# Substitutions in an antibody Fv against IbaG

The target is the acid stress protein IbaG from Buchnera aphidicola.

Target sequence: MKLLHTEIKNILKNKLLLKEIIIKGFEKNIEIIAIGQIFLNLKQVQRQKIIYAPLMKYFENNDIHSICIEAYTLKEWSKIQKKM

Starting Fv, each chain numbered sequentially (H: heavy, L: light; target residues carry no prefix): VH: EVQLQQSGPELVQPGASVKISCKTSGYNFVVYKMHWVKQSHGKSLEWIGGIWPIDGETSYKQSFKDKATLTVDKSSSTAYMELNSLTSEDSAVYYCATGTMDYWGQGTLVTVSA VL: DILLTQSPAILSVSPGERVSFSCRASQSVGTSLHWFQQRINGSPRLLIEYARYRQSGIPSRFSGSGSGTDFTLTINSVESEDIADYYCQQSQSLPLTFGSGTKLEIK

This is the structural model for those sequences.
């Protein structure tokens, strides 16, 4: 869905304080990279729940088939970019 | 169960200040933006502003920038709105609402004696 | 500021009828348009999020459609508990804005 990525990005921006959101994927199979200090001191499971919750309706309506979430603090993201 | 419990009604004199509280439970308070909304005459809904509890960052409608101050206390999961220099035009019901406005407080009636 | 115009101000219908509420934005809001119900003495209640997504616990008789500037909330068979004021709200840009509302009355 060509507008699906824009809708997901808008939902996450409206609900969560995130520094950056990168949406990738093919059709209804979505990959999200979310960067923000809201993830500080949270384990990956908790971070993914935070991102997943506002999008649950899209699964219930079959607008999203699968979602892969990577959530990083600003410090963590900086380290990943250096290695790239 | 998500709950937003607001402080009780206020009857105040012109020129005074009030501080309304919105105590939350049942969700991750720090992660989601908190909004404040004014409702005058029982019909009009007007967004006042919002606050991100994680770092206290705020945004305000321009007309409320000198009227309202939004704060949070992360340790008690409570949001606050202070209204200053009250006039009769500030008499309204004030609501707190979570980041998508999917959960609302019960409202706080502020009456400024004319 | 994005102006949301709701029409008509009052809808008066019989039980069981289909009713539609209109909300028009002064500029495109994409799909960032939401619908609220407010019963007398109650807090606003979110019905439809992002133009078409019904909230949990909202009866299936409620539906939403539209994108850009023209949006519709529909009740396909009005019930007496639907007597309320209905508001649209946009979250495309700050400041967040609400429509002036449409009052639903049952004859």
């Amino acid at each position: 869905m060509k507008l699906l990525h824009t809708e997901i990005k808008n939902i996450l921006k409206n609900k969560l304080l995130l520094k950056e959101i990168i949406i990738k994927g093919f059709e209804k199979n979505i990959e999200i990279i979310a960067i923000g200090q809201i993830f500080l001191n949270l384990k990956q499971v908790q971070r993914q729940k935070i991102i997943y919750a506002p999008l649950m309706k899209y699964f219930e309506n079959n607008d999203i088939h699968s979602i892969c979430i990577e959530a990083y603090t600003l410090k963590e993201w900086s380290k990943i970019q250096k290695k790239m | 169960e998500v709950q937003l419990q607001q402080s009780g009604p206020e009857l105040v004199q012109p020129g005074a200040s009030v501080k309304i509280s919105c105590k939350t439970s049942g969700y991750n308070f720090v992660v989601y933006k908190m909004h404040w909304v004014k409702q005058s005459h029982g019909k009009s809904l007007e967004w006042i502003g919002g606050i991100w509890p994680i770092d206290g960052e705020t945004s305000y409608k321009q007309s409320f920038k000198d009227k309202a101050t939004l704060t949070v206390d992360k340790s008690s999961s409570t949001a606050y709105m202070e209204l200053n220099s009250l006039t009769s035009e500030d008499s309204a019901v004030y609501y707190c609402a979570t980041g998508t406005m999917d959960y609302w407080g019960q409202g706080t009636l502020v009456t400024v004696s004319a | 500021d994005i102006l949301l115009t709701q029409s008509p101000a009052i809808l008066s219908v019989s039980p069981g009828e289909r009713v539609s509420f209109s909300c028009r934005a002064s500029q495109s809001v994409g799909t960032s348009l939401h619908w609220f119900q407010q019963r007398i003495n109650g807090s606003p209640r979110l019905l439809i999020e992002y133009a078409r997504y019904r909230q949990s616990g909202i009866p299936s008789r409620f539906s939403g459609s539209g994108s850009g500037t023209d949006f519709t909330l529909t009740i396909n068979s009005v019930e007496s508990e639907d007597i309320a004021d209905y508001y649209c709200q946009q979250s495309q840009s700050l400041p967040l804005t609400f429509g002036s509302g449409t009052k639903l009355e049952i004859k």

All structures and binding changes described here were computed, not measured.

## Trial 1: H:W52->F/H:T100->D/L:E49->D/L:Y53->F

H:W52->F/H:T100->D/L:E49->D/L:Y53->F was scored against the starting Fv, and the verdict was a predicted gain. In CDR-H3, H:D100 added a salt bridge to K15, which threonine had only rested against. The shorter framework residue L:D49 released K15 but kept its bridge to K57. In CDR-H2, H:F52 also left K15 while still covering L16 and L17. In CDR-L2, L:F53 lacked the hydroxyl for bonding to D63 and lay against K57, Y58 and N61.

Giving each lysine its own carboxylate may have helped, though no substitution was tested alone. This variant became the reference.

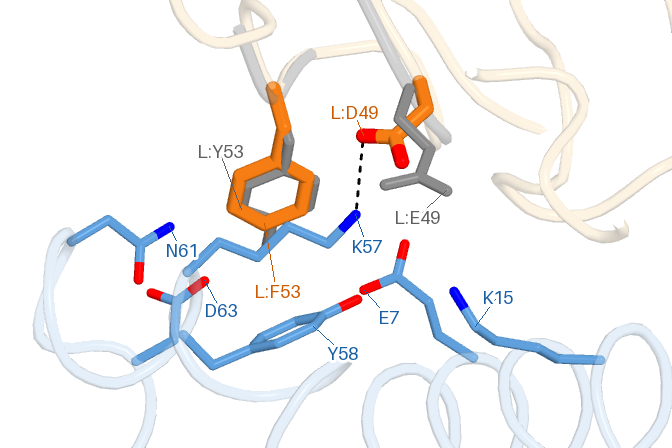
L:Y53->F and L:E49->D near K15, K57, Y58 and D63, with old side chains gray, new ones orange and target residues blue. In every panel, a dashed line is a polar contact in that particular model; the text follows the consensus of the predictions, so the two can differ.

## Trial 2: H:F52->Y/H:D102->E/L:D49->E/L:L94->E

Modeling suggested that, upon H:F52->Y/H:D102->E/L:D49->E/L:L94->E, the binder lost affinity. H:Y52 kept L17 but lost L16, and nearby H:I54 slipped off L17. L:E49 still paired with K57, while H:102 and L:94 had no stable target contact before or after. A hydroxyl may suit the greasy leucine pair poorly. The reference was kept.

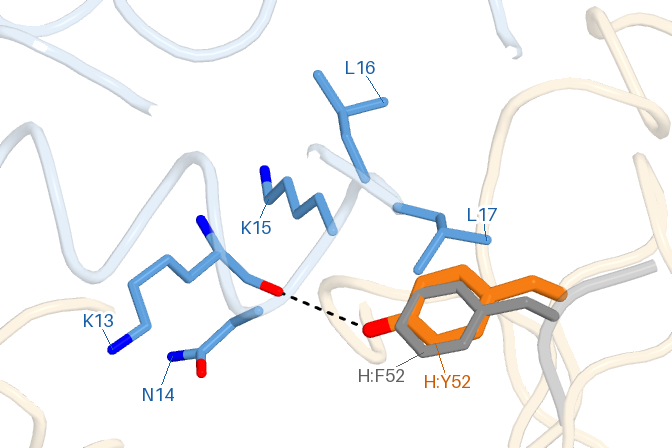
H:F52->Y beside K15, L16 and L17.

## Trial 3: H:D100->Y/L:R52->L

Variant H:D100->Y/L:R52->L showed a large loss in predicted affinity and was discarded. The model could not place it reliably, so its contacts were unknown. In the reference, H:D100 paired with K15, and L:R52 in CDR-L2 paired with E7 and D63. Uncharged replacements cannot form those salt bridges, a plausible cause of the loss.

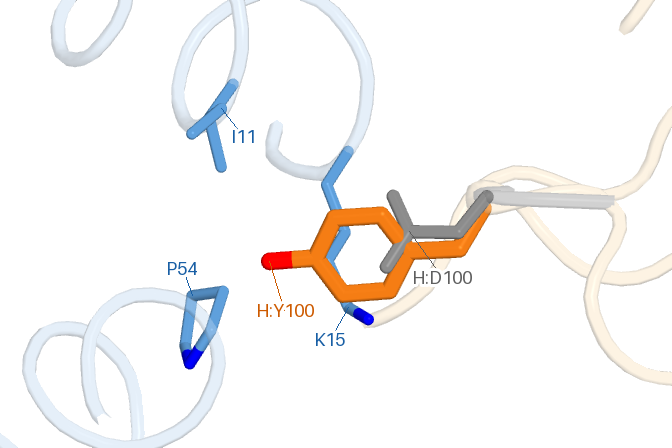
H:D100->Y near I11, K15 and P54, with the variant laid onto the reference pose.

## Trial 4: H:E57->Y/L:T31->Y/L:S32->T/L:F53->V

For H:E57->Y/L:T31->Y/L:S32->T/L:F53->V, the predicted verdict was neutral, and the reference stood. H:Y57 in CDR-H2 settled against L17, which glutamate had only grazed. In CDR-L1, L:Y31 traded a hydrogen bond to E7 for packing with target L4 and E7, and L:T32 lost serine's bond to N10. L:V53 kept Y58 and met M1 instead of K57 and N61, while L:R52 released D63. New packing may have offset the lost polar contacts.

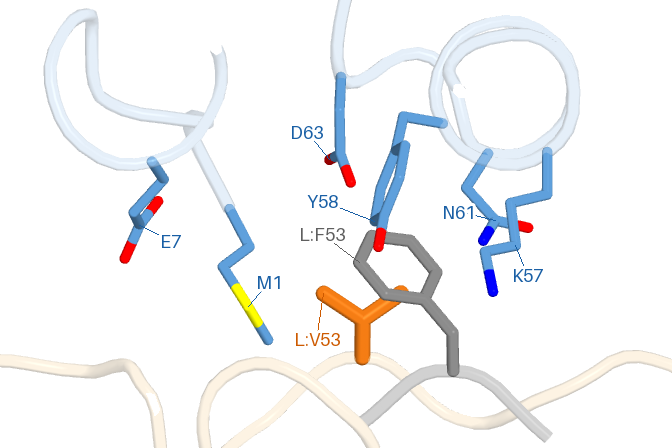
L:F53->V near M1, K57, Y58 and N61.

## Trial 5: H:Y32->Q/H:I54->M/L:D49->Y/L:Q92->D

With H:Y32->Q/H:I54->M/L:D49->Y/L:Q92->D, modeling suggested a steep fall in affinity. No trustworthy complex emerged, and the variant was dropped. H:Y32 in CDR-H1 had lain against K15 and L16, and H:I54 against L17 and I38. L:D49 had paired with K57, and L:Q92 in CDR-L3 had hydrogen-bonded to N10. Both packing and polar partners changed, so no single cause could be assigned.

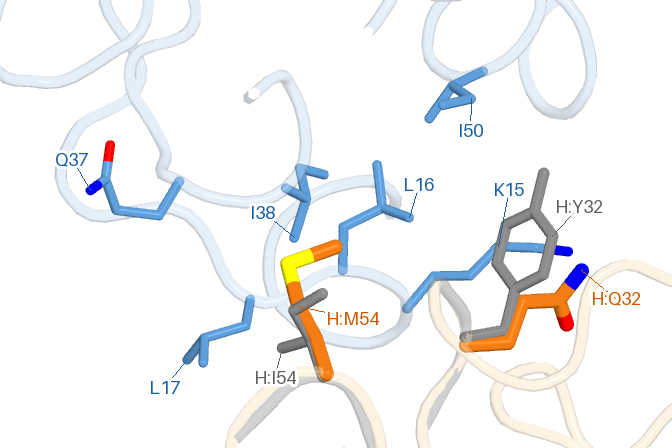
H:Y32->Q and H:I54->M near K15, L16, L17 and I38, with the variant laid onto the reference pose.

## Trial 6: H:E57->Q/L:S32->N

Variant H:E57->Q/L:S32->N left predicted affinity about the same and was not adopted. H:Q57 only brushed L17, as glutamate had, so charge seemed unimportant there. L:N32 leaned against N10 instead of hydrogen-bonding to it, and L:S91 lost its backbone bond to N14. Those bonds appeared dispensable in this setting.

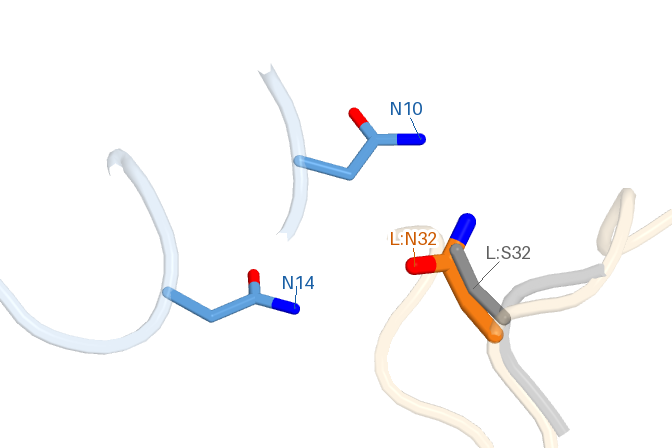
L:S32->N beside N10 and N14.

## Trial 7: H:D55->N/H:D102->E

Scoring H:D55->N/H:D102->E returned a predicted gain. In CDR-H2, aspartate had only skimmed L17; H:N55 skimmed both L17 and Q37, and its neighbor H:I54 gained packing with Q37. H:E102 in CDR-H3 made no lasting target contact. Removing a charge beside a leucine may have let CDR-H2 settle closer, although an indirect effect of H:E102 could not be excluded. This variant became the reference.

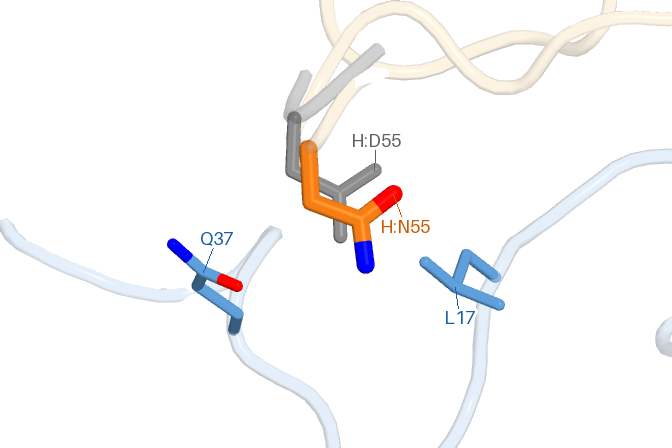
H:D55->N beside L17 and Q37.

## Trial 8: H:Y32->R/L:S32->I/L:Y50->R/L:F53->Y

Upon H:Y32->R/L:S32->I/L:Y50->R/L:F53->Y, the modeled binder lost much of its affinity. It had no dependable placement and was set aside. Arginines replaced H:Y32, next to K15 and L16, and the CDR-L2 residue L:Y50, next to E7 and I11. Positive charge near lysines and hydrophobic side chains was probably unfavorable. Isoleucine also could not reproduce the bond from L:S32 to N10, whereas L:Y53 merely restored the starting residue.

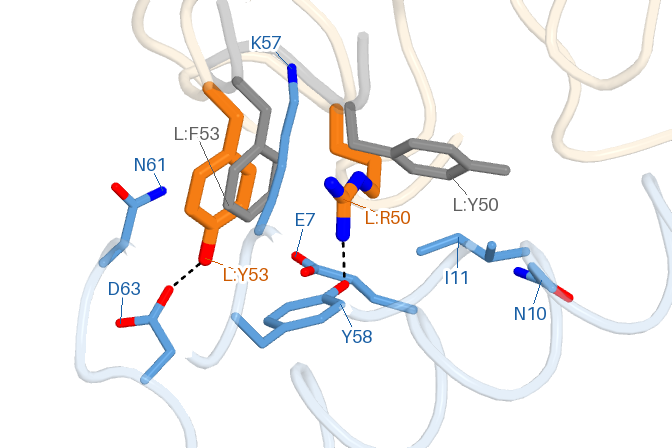
L:Y50->R and L:F53->Y near E7, I11, K57 and Y58.

## Trial 9: H:K33->T/H:N55->I

Variant H:K33->T/H:N55->I gave a large predicted loss in affinity, so the reference remained. In CDR-H1, H:T33 preserved the main-chain hydrogen bond with K15 and added a bond to the N14 backbone. H:I55 pressed against L17, but H:I54 lost L17 and Q37. The new isoleucine may have displaced its neighbor, though the contacts hardly explained so large a drop.

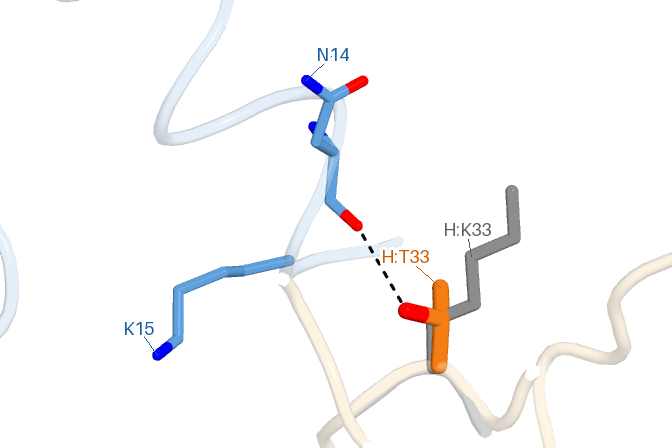
H:K33->T beside N14 and K15.

## Trial 10: L:D49->T/L:Y50->V

The verdict on L:D49->T/L:Y50->V was no real change in predicted binding, and it was not carried forward. L:T49 touched K57 without a salt bridge, and L:V50 met E7 and I11 just as tyrosine had. L:T31 added packing with E7, and L:F53 with N61. Neither the charge nor the ring seemed essential, perhaps because neighbors compensated.

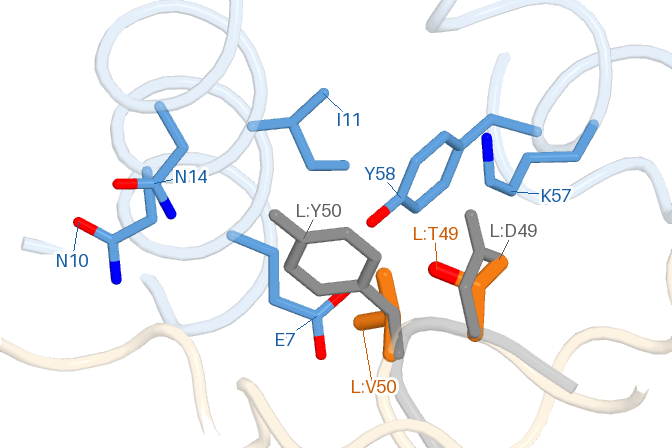
L:Y50->V and L:D49->T near E7, I11 and K57.

## Trial 11: H:Y32->L/H:F52->Y/H:G99->Y/L:S91->N

Modeling indicated that H:Y32->L/H:F52->Y/H:G99->Y/L:S91->N sharply weakened binding, and it was rejected. H:L32 scarcely reached K15 and L16, and H:Y52 again missed L16. In CDR-H3, H:Y99 leaned on K15, whereas glycine had only grazed N14. L:N91 in CDR-L3 still bonded to N14, but no longer through the backbone. H:K33 lost its bond with K15, and H:V31 left I50. A loosened heavy-chain grip around K15 and L16 was the likeliest explanation.

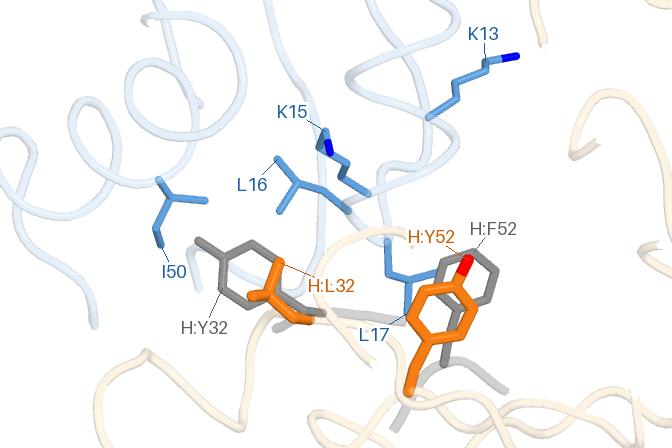
H:F52->Y and H:Y32->L near K15, L16, L17 and I50.

## Trial 12: H:K33->L/L:Y50->L/L:R52->T/L:S91->N

Variant H:K33->L/L:Y50->L/L:R52->T/L:S91->N had far lower predicted affinity, lacked a credible binding mode and was not kept. As in trial 3, it removed the positive charge that L:R52 offered E7 and D63, making that substitution a suspect. However, the partners of K15 (H:K33), I11 (L:Y50) and N14 (L:S91) changed too.

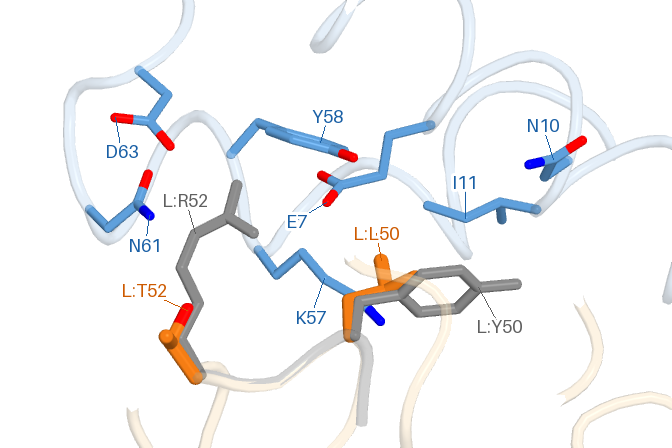
L:Y50->L and L:R52->T near E7, I11 and D63, with the variant laid onto the reference pose.

## Trial 13: H:F52->E/H:I54->L/H:G99->A/L:Y50->K

For H:F52->E/H:I54->L/H:G99->A/L:Y50->K, the verdict was a large predicted loss. The complex could not be modeled with confidence, and the reference stayed. Charges replaced the rings covering L16 and L17 (H:F52) and I11 (L:Y50), and burying charge against such side chains is usually costly. Reshaping H:I54 and enlarging H:G99 near N14 may also have contributed.

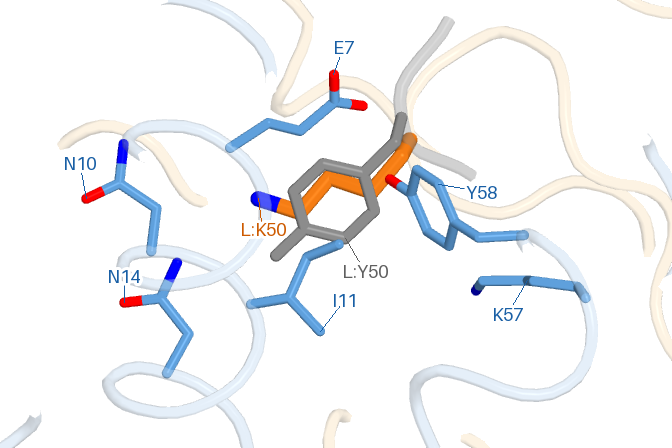
L:Y50->K near E7, I11 and K57.

## Trial 14: L:D49->Q/L:Y50->F/L:F53->W/L:Q92->E

The model suggested that the binder lost affinity upon L:D49->Q/L:Y50->F/L:F53->W/L:Q92->E, which was not adopted. L:Q49 exchanged the K57 salt bridge for a hydrogen bond to Y58, and L:F50 added N10 to its contacts. The bulkier L:W53 left K57, reached target M1 and L3, and bonded to E7. L:E92 lost the bond to N10, L:R52 released D63, and H:I54 left Q37. Trials 4 and 10 had each tolerated some of these losses, so their accumulation may have mattered.

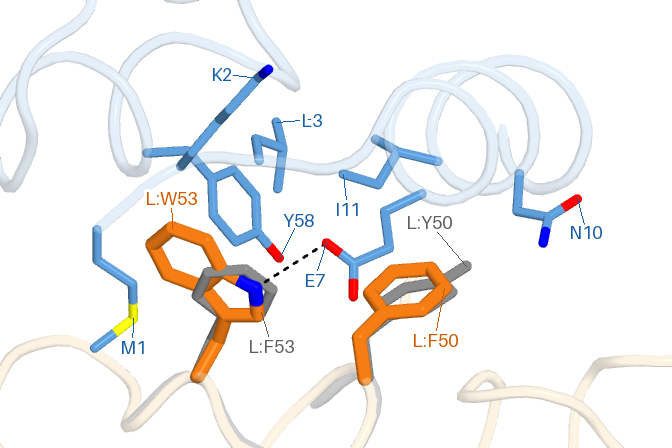
L:F53->W and L:Y50->F near target M1, L3, E7, I11 and Y58, with the reference binder laid onto the new pose.

## Trial 15: H:V31->N/L:T31->I

Variant H:V31->N/L:T31->I brought a large drop in predicted affinity and was discarded. In CDR-H1, polar H:N31 met I38 in place of valine's hydrophobic partner, I50. L:I31 touched E7 but could not hydrogen-bond to it, and L:R52 lost its E7 salt bridge. Since trial 4 had tolerated losing the L:T31 bond, the I50 contact or that salt bridge probably mattered more.

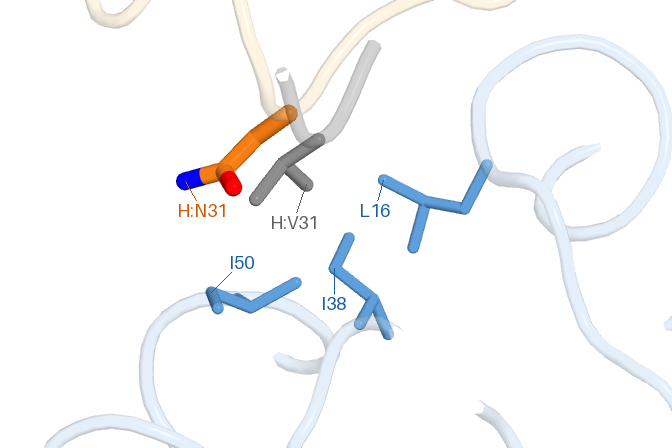
H:V31->N near L16, I38 and I50.

## The resulting design and what IbaG asks of a binder

The best design came from trial 7 and carried H:W52->F/H:D55->N/H:T100->D/H:D102->E/L:E49->D/L:Y53->F. It was predicted to bind far better than the starting Fv, with moderate confidence in the modeled interface.

Final sequence: VH: EVQLQQSGPELVQPGASVKISCKTSGYNFVVYKMHWVKQSHGKSLEWIGGIFPINGETSYKQSFKDKATLTVDKSSSTAYMELNSLTSEDSAVYYCATGDMEYWGQGTLVTVSA VL: DILLTQSPAILSVSPGERVSFSCRASQSVGTSLHWFQQRINGSPRLLIDYARFRQSGIPSRFSGSGSGTDFTLTINSVESEDIADYYCQQSQSLPLTFGSGTKLEIK

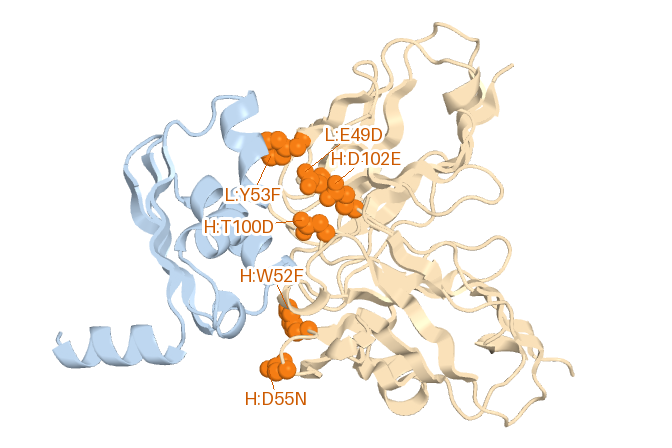
The final complex, with the target pale blue, the binder pale orange and side chains that differ from the start as orange spheres.

The predictions favored a hydrophobic heavy-chain surface: H:Y32 and H:F52 over K15 and the loop residues L16 and L17, H:I54 against L17, Q37 and I38, and H:V31 against I50. Alongside these, they favored neutral H:N55, the H:K33 backbone bond with K15, and complementary charges, with H:D100 facing K15 and L:R52 facing E7 and D63.

Along the target's helices, the favored light chain used uncharged packing from L:Y50 against I11 and L:F53 against Y58, with valine tolerated at each. L:D49 paired with K57, though threonine also served. Polar L:T31, L:S32, L:S91 and L:Q92 supplied hydrogen bonds to E7, N10 and N14, several of them dispensable.

With the caveat that substitutions were always tested in groups, the predictions argued against replacing H:Y32 or L:R52, putting tyrosine or glutamate at H:52, placing a positive charge at L:50, and adding packing that costs the existing hold on L16 and L17.